Designing a minibinder against UPF0102 protein HPY66_0231

An arginine stands out at the binding site of the target, UPF0102 protein HPY66_0231 from Bacillota. It shares a loop with two aromatic residues, just beyond a helix bearing nonpolar side chains. Every structure and outcome here is a computed prediction, untested by experiment.

Target sequence: MASKKEIGDIGERAARSYIEGIGYNILDVNYRSKYGEIDIVAYDGTTLAFIEVKSRRSTRYGTPGEAVDWNKQKRMIKTAMAYLSQNRTFYSQLRFDVVEVIIKEKEIKQVRLIKDAFQSVGRF

Starting binder, 93 residues: MEEKYEEIKELYRDVIKRLGTIDEKLAKKFESALEKIASNPPNKESWEEIKRLFEEIIDKAPKEKDFNKQLFLYEAMASLGRVYNLFKELFER

Here is the predicted structure of the unmutated complex.
């Protein structure tokens, strides 16, 4: 049985491979600030995407992917602002994406990208 | 050509609106730059002025202490990024 850490590591590797395969250009992984962390920072063309990876075990009911809760969204937005304050970037859009990875017995069953999973405007 | 120019003007007006709620002086600088662009086809001088104003926002945003104002500045930079890319296509390829 895979540990939580093991599932998380598998999920993050799968997410990176998936988004690179569809043309994202990864800038940073596991970026941390005093407000929280962002799993992946990447360009999707001229869009700067801040990406949360959600790894979970396969479910027998096909439960829909969990939304990022309100408090996590706020922490991600604050962490993204910290990233922007430390790094000069050009972008035509800021976006918050989610990559959901469904794992069974250490095997990737599904990878789902949810572009623009939540918006920064009106959160504060 | 005219459609891209209108898109640039719309995006630029959006930046001016956002900046006006935060820094009216800077918003007026952008408005003045837009009027210069509108008088003739964009040229190297007007492009350099836009780049300088863009850099002013880049320098201001990290220093803004009000988090909501800081967020607005970074969102305004997205609109400026679109303007930058459209001008780059016209001037620099």
């Amino acid at each position: 049985m895979a540990s939580k850490k093991e599932i998380g590591d598998i999920g993050e590797r799968a997410a990176r491979s998936y988004i690179e395969g569809i043309g994202y250009n990864i800038l940073d992984v596991n970026y941390r600030s005093k407000y929280g962390e962002i799993d992946i920072v990447a360009y999707d063309g001229t869009t700067l995407a801040f990406i949360e990876v959600k790894s979970r075990r396969s479910t027998r009911y096909g439960t829909p992917g969990e939304a990022v809760d309100w408090n996590k969204q706020k922490r991600m937005i604050k962490t993204a602002m910290a990233y922007l304050s430390q790094n000069r970037t050009f972008y035509s859009q800021l976006r918050f994406d989610v990559v959901e990875v469904i794992i069974k017995e250490k095997e990737i069953k599904q990878v789902r990208l949810i572009k623009d999973a939540f918006q920064s405007v009106g959160r504060f | 050509m005219e459609e891209k120019y209108e898109e640039i003007k719309e995006l630029y007006r959006d930046v001016i609106k956002r900046l006006g709620t935060i820094d009216e002086k800077l918003a007026k600088k952008f408005e003045s730059a837009l009027e210069k662009i509108a008088s003739n086809p964009p040229n190297k001088e007007s492009w350099e002025e836009i780049k300088r104003l863009f850099e002013e926002i880049i320098d201001k945003a990290p220093k803004e202490k009000d988090f909501n104002k800081q967020l607005f500045l970074y969102e305004a930079m997205a609109s400026l990024g679109r303007v930058y890319n459209l001008f780059k296509e016209l001037f620099e390829r």

From binder helix 3, Asp59 forms a salt bridge with that arginine, Arg88, and Phe54 meets target Phe90. Binder helix 4 lays Phe67, Leu71 and Tyr74 around target Met81, and Met77 and Ala78 against target Tyr91. Each candidate makes replacements in the template, the best binder so far.

Is phenylalanine in place of Tyr74 a predicted improvement over the template?

Result: No, it is a step backward. This helix 4 tyrosine touches target Met81 and Leu84 and hydrogen bonds with Tyr91 and the backbone of Ser85. Phenylalanine makes neither bond, and the binder shifts, bringing the ring against target Met81, Leu94 and Phe96. The missing hydroxyl probably helps set the binder's position.

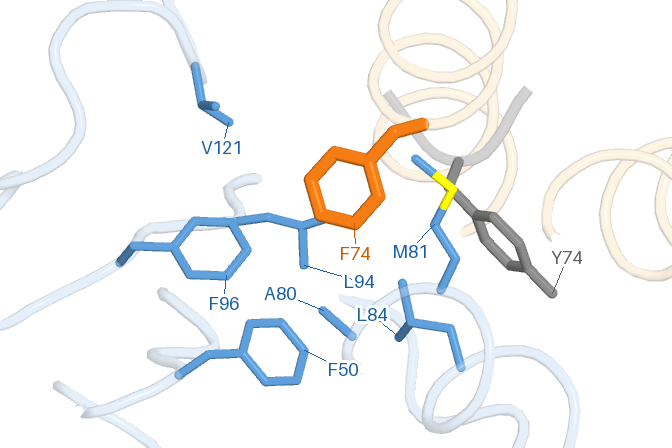
Phenylalanine (orange) in place of Tyr74 (gray), with target residues including Met81, Leu84, Leu94 and Phe96 in blue. These views use one predicted model apiece and draw its polar contacts as dashes; the discussion ignores those that don't recur across predictions.

Is any binding benefit expected from tyrosine in place of Glu75?

Result: None; it is a serious predicted liability. Glu75, on helix 4, hydrogen bonds to target Ser120, whereas the candidate cannot be placed reliably on the target. A bulky ring may fit poorly here.

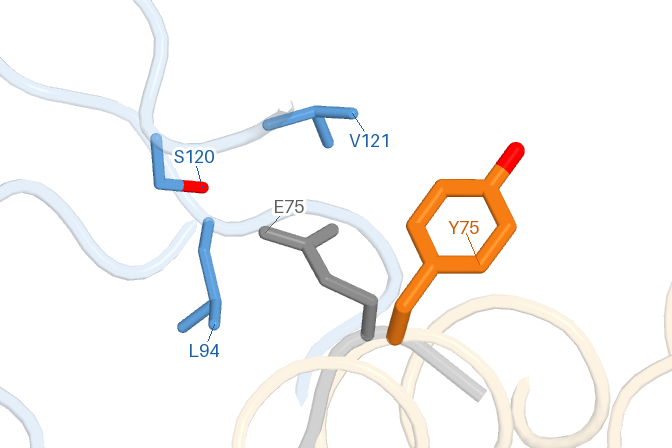
Tyrosine in place of Glu75, overlaid on the template's pose near target Leu94, Ser120 and Val121.

What is the modelled consequence of alanine in place of Pro62 and glutamate in place of Asn85?

Result: Improvement. Alanine keeps proline's contact with target Ser85 and generally suits a helix better. On helix 4, Asn85 only grazes target Thr46, while the longer glutamate rests against it. Either replacement could be responsible, and both enter the template.

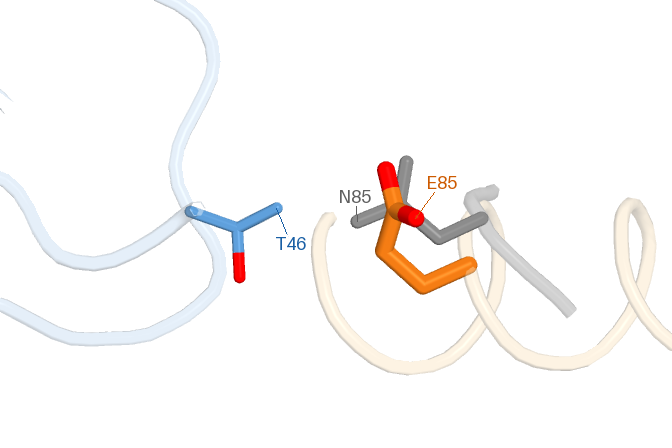
Glutamate in place of Asn85, beside target Thr46.

Is aspartate in place of both Phe67 and Asn68 deleterious to predicted binding?

Result: Yes, severely. Phe67, on helix 4, nestles among target Ile77, Lys78, Met81 and Phe124, and Asn68 also touches Phe124. Asp67 offers only a salt bridge to Lys78, Asp68 has no lasting partner, and binder Ala62 loses target Ser85. The ion pair seems poor compensation for the nonpolar contact, though neither replacement is tested alone.

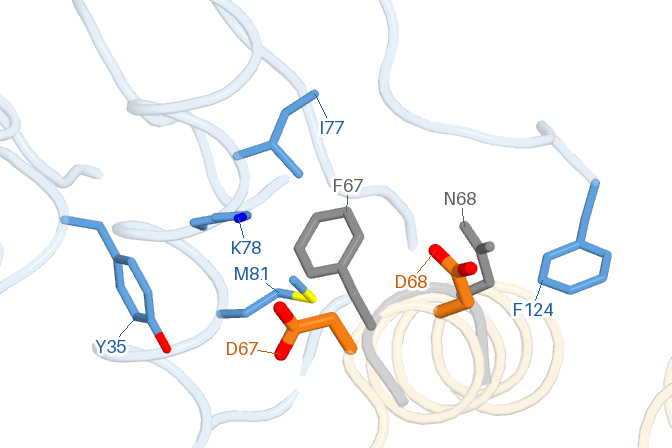
Aspartates in place of Phe67 and Asn68, with target Ile77, Lys78, Met81 and Phe124.

How do histidine in place of Asn68 and glutamate in place of Leu80 affect computed binding strength?

Result: It decreases sharply, and no convincing complex emerges. On the template's helix 4, Asn68 touches target Phe124, while Leu80 has no consistent target partner. Histidine might crowd the interface, or glutamate might unsettle the binder's own fold.

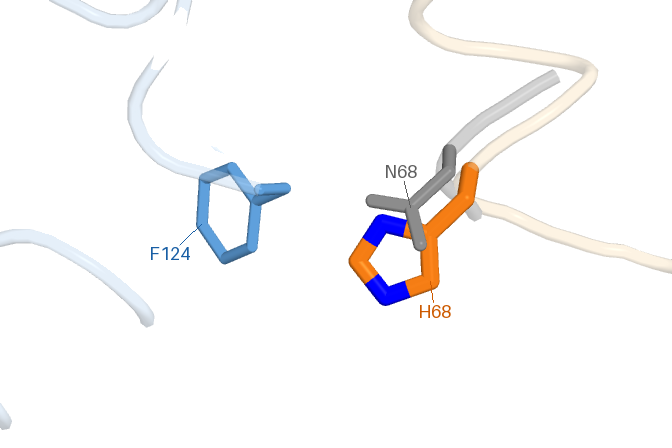
Histidine in place of Asn68, overlaid on the template's pose beside target Phe124.

Does leucine in place of Asp59 improve on the template's predicted binding?

Result: No, it is a long step backward. Leucine cannot reproduce the salt bridge from helix 3 to target Arg88, and the binder's position becomes uncertain. This single replacement suggests that the charge pairing matters.

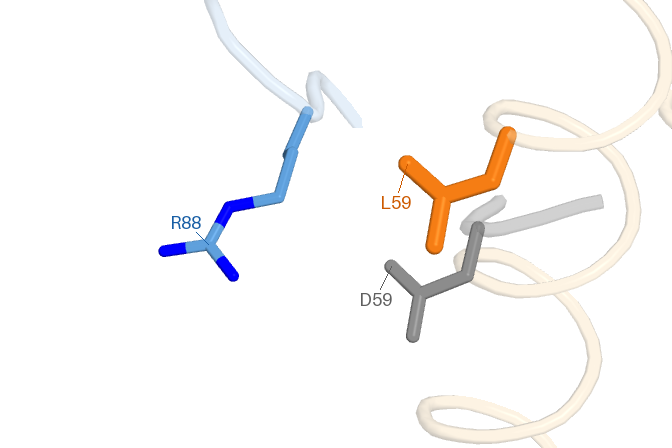
Leucine in place of Asp59, with target Arg88.

Is there any modelled benefit from asparagine in place of Phe54 with phenylalanine in place of Tyr74?

Result: None; the pair is a major liability. It removes the helix 3 ring that meets target Phe90 and the hydroxyl at binder position 74, leaving no dependable pose. Phe74 alone is unfavorable in the starting design, so the share due to Asn54 is unclear.

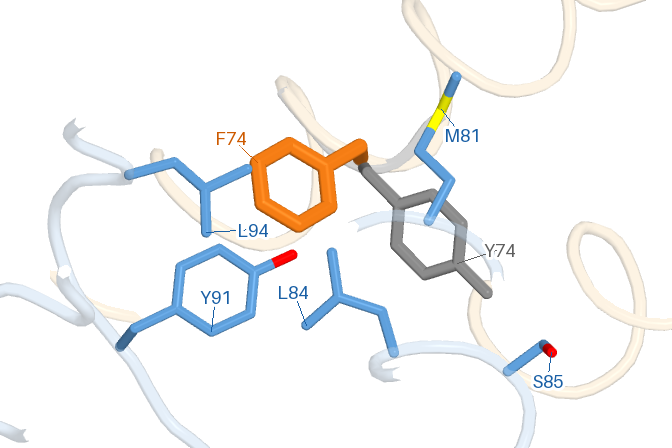
Phenylalanine in place of Tyr74, overlaid on the template's pose near target Met81, Leu84, Ser85 and Tyr91.

What word describes the predicted effect of aspartate in place of Phe67 with asparagine in place of Glu75?

Result: Decline, and a steep one. In this template Glu75 lies against target Val121 and Phe67 covers the patch around target Met81; the candidate has no trustworthy placement. Both candidates with Asp67 fare badly, which implicates the lost ring without isolating it.

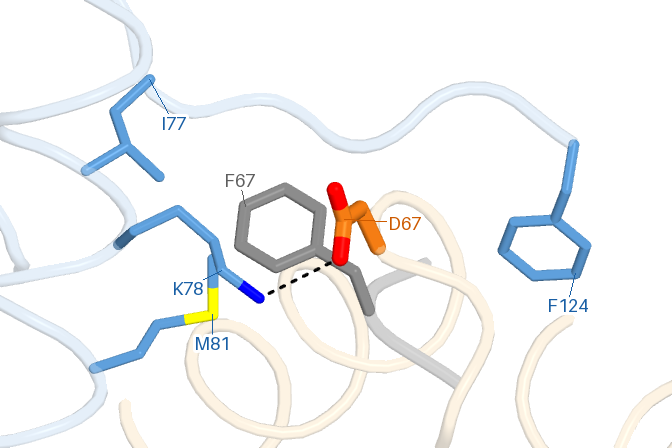
Aspartate in place of Phe67, with target Ile77, Lys78, Met81 and Phe124.

Is aspartate in place of Glu55, with lysine in place of Leu80, expected to harm binding?

Result: Yes, greatly. Glu55, on helix 3, forms another salt bridge with target Arg88, while Leu80 makes no stable contact across the interface. The shorter aspartate may not reach, or lysine may disturb the binder itself. The modelled complex is too uncertain to decide.

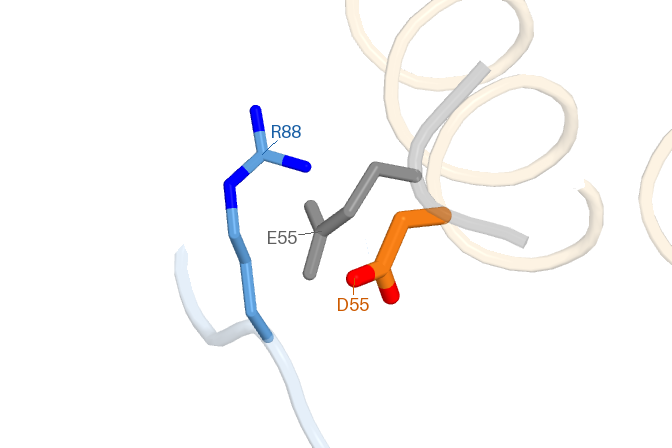
Aspartate in place of Glu55, overlaid on the template's pose beside target Arg88.

What happens to predicted binding strength with tyrosine in place of Leu80 and phenylalanine in place of Tyr84?

Result: It decreases. On helix 4, Tyr80 gains a contact with target Phe90, but Phe84 loses the one that Tyr84 makes with the same ring. The contacts do not explain why this exchange is unfavorable.

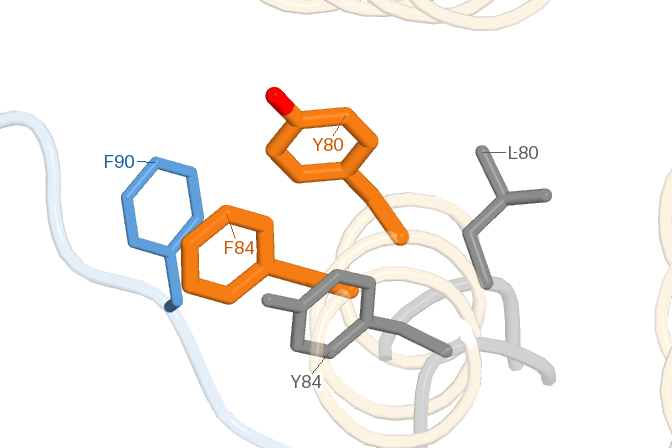
Tyrosine in place of Leu80 and phenylalanine in place of Tyr84, with target Phe90.

Is the candidate with aspartate in place of Ala62 and methionine in place of Phe67 a computed improvement?

Result: No, it falls far behind and has no reliable pose. Aspartate introduces charge where alanine meets target Ser85. Methionine is nonpolar, but may cover target Ile77, Met81 and Phe124 less well than a flat ring. Either could account for the loss.

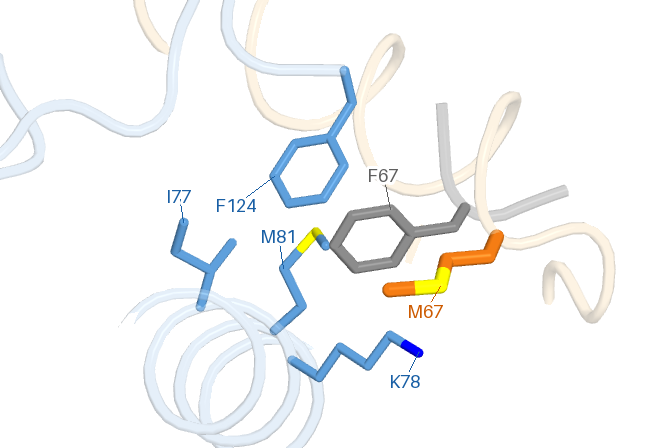
Methionine in place of Phe67, overlaid on the template's pose near target Ile77, Lys78, Met81 and Phe124.

Does any predicted benefit come from glutamate in place of Asp59 and leucine in place of Gly81?

Result: None; together they are a heavy liability, and the binding arrangement is unresolved. Glutamate keeps the charge facing target Arg88 but changes its reach. Gly81, on helix 4, lightly brushes target Phe90, Tyr91 and Ser92, so leucine may lack room. The two effects cannot be separated.

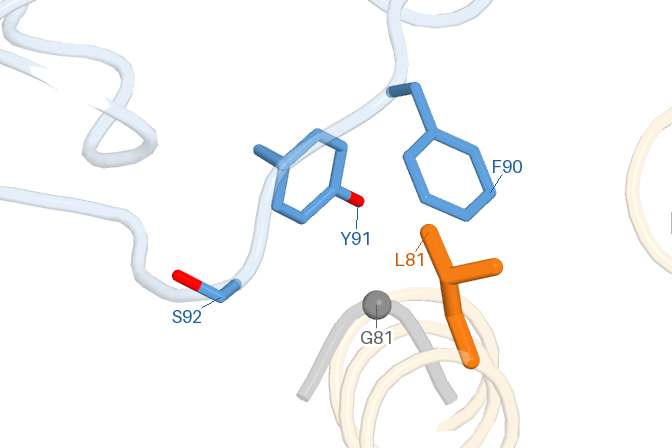
Leucine in place of Gly81, overlaid on the template's pose near target Phe90, Tyr91 and Ser92.

In brief, what is the modelled consequence of glutamate in place of Arg82?

Result: Sharp decline. This helix 4 arginine only skims target Ser92 in the template, although it hydrogen bonds to that backbone in the starting design. Glutamate cannot donate such a bond, and no credible complex appears. Charge reversal may matter, since the faint contact hardly explains so large a loss.

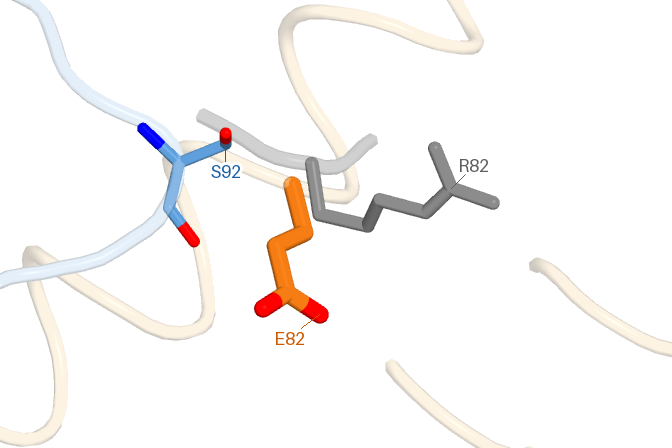
Glutamate in place of Arg82, overlaid on the template's pose beside target Ser92.

Is glutamine in place of Glu55 deleterious to computed binding?

Result: Yes, strongly. Glutamine has nearly glutamate's shape but cannot form its salt bridge with target Arg88, and the binder finds no assured position. With nothing else changed, the lost negative charge is the likely cause.

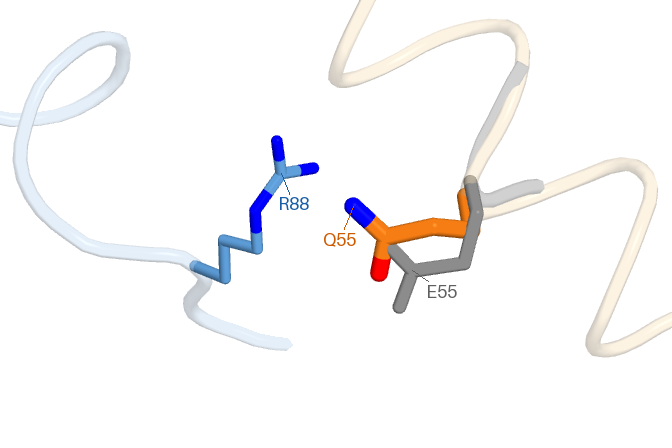
Glutamine in place of Glu55, overlaid on the template's pose beside target Arg88.

What impact do glutamate in place of Ile58 and proline in place of Ala78 have on expected binding strength?

Result: It drops steeply. Ile58, on helix 3, leans on target Arg88, and Ala78 on target Tyr91; the candidate's contacts cannot be assigned with confidence. Proline lacks a backbone amide hydrogen and may distort helix 4, while Glu58 adds charge beside two binder acids. Either may contribute.

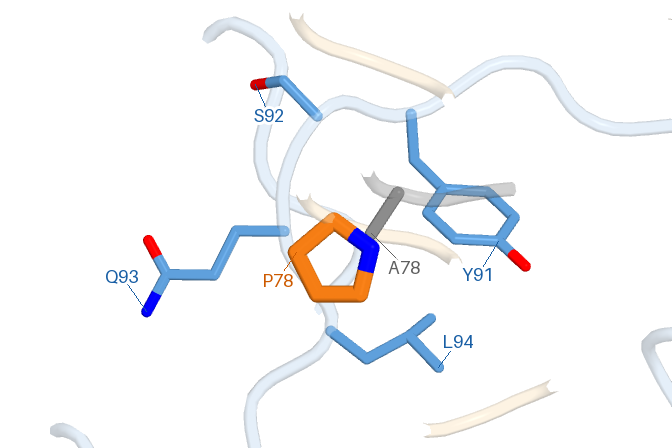
Proline in place of Ala78, overlaid on the template's pose near target Tyr91, Ser92, Gln93 and Leu94.

Is histidine in place of Ile58 a predicted improvement over the template?

Result: Yes, a large one, and it is carried forward. Isoleucine simply rests against target Arg88. Histidine keeps that contact and adds hydrogen bonds to Arg88 and the backbone of target Leu84. Binder Phe54 also gains contact with target Tyr91, and binder Arg82 with target Ser92. The ring probably suits this spot because it both fills space and satisfies polar groups.

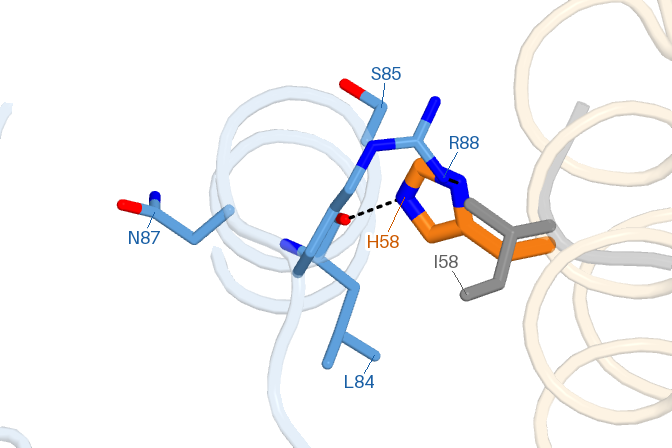
Histidine in place of Ile58, with target Leu84, Ser85, Asn87 and Arg88.

This candidate, carrying His58, Ala62 and Glu85, is the best overall. Its interface is modelled with confidence, and its predicted binding is far better than that of the starting design.

Final binder: MEEKYEEIKELYRDVIKRLGTIDEKLAKKFESALEKIASNPPNKESWEEIKRLFEEIHDKAAKEKDFNKQLFLYEAMASLGRVYELFKELFER

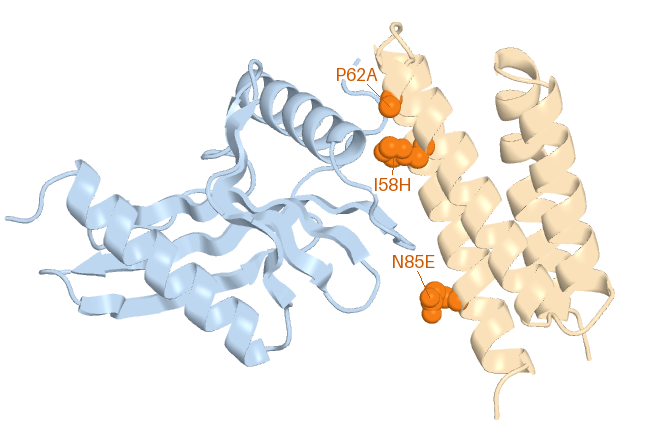
The final complex, with the target pale blue, the binder pale orange and the side chains that differ from the start as orange spheres.

The predictions favor a binder that surrounds target Arg88 from helix 3, with acids at 55 and 59 and a hydrogen-bonding histidine at 58. Against the target helix bearing Met81, they favor phenylalanine at binder position 67 and tyrosine, hydroxyl included, at 74, with Leu71 alongside. Binder Phe54, Met77, Ala78 and Tyr84 cover target Phe90 and Tyr91, while binder Glu75 and Arg82 hydrogen bond to target Ser120 and Ser92. Binder Ala62 and Glu85 are favored as a pair.

The predictions argue against neutralizing either acid facing Arg88, removing the hydroxyl at binder position 74, placing tyrosine at 75 or reversing the charge at 82. More tentatively, because the evidence comes from paired replacements, they favor keeping the rings at 54 and 67, leucine at 80 and the small residues at 78 and 81.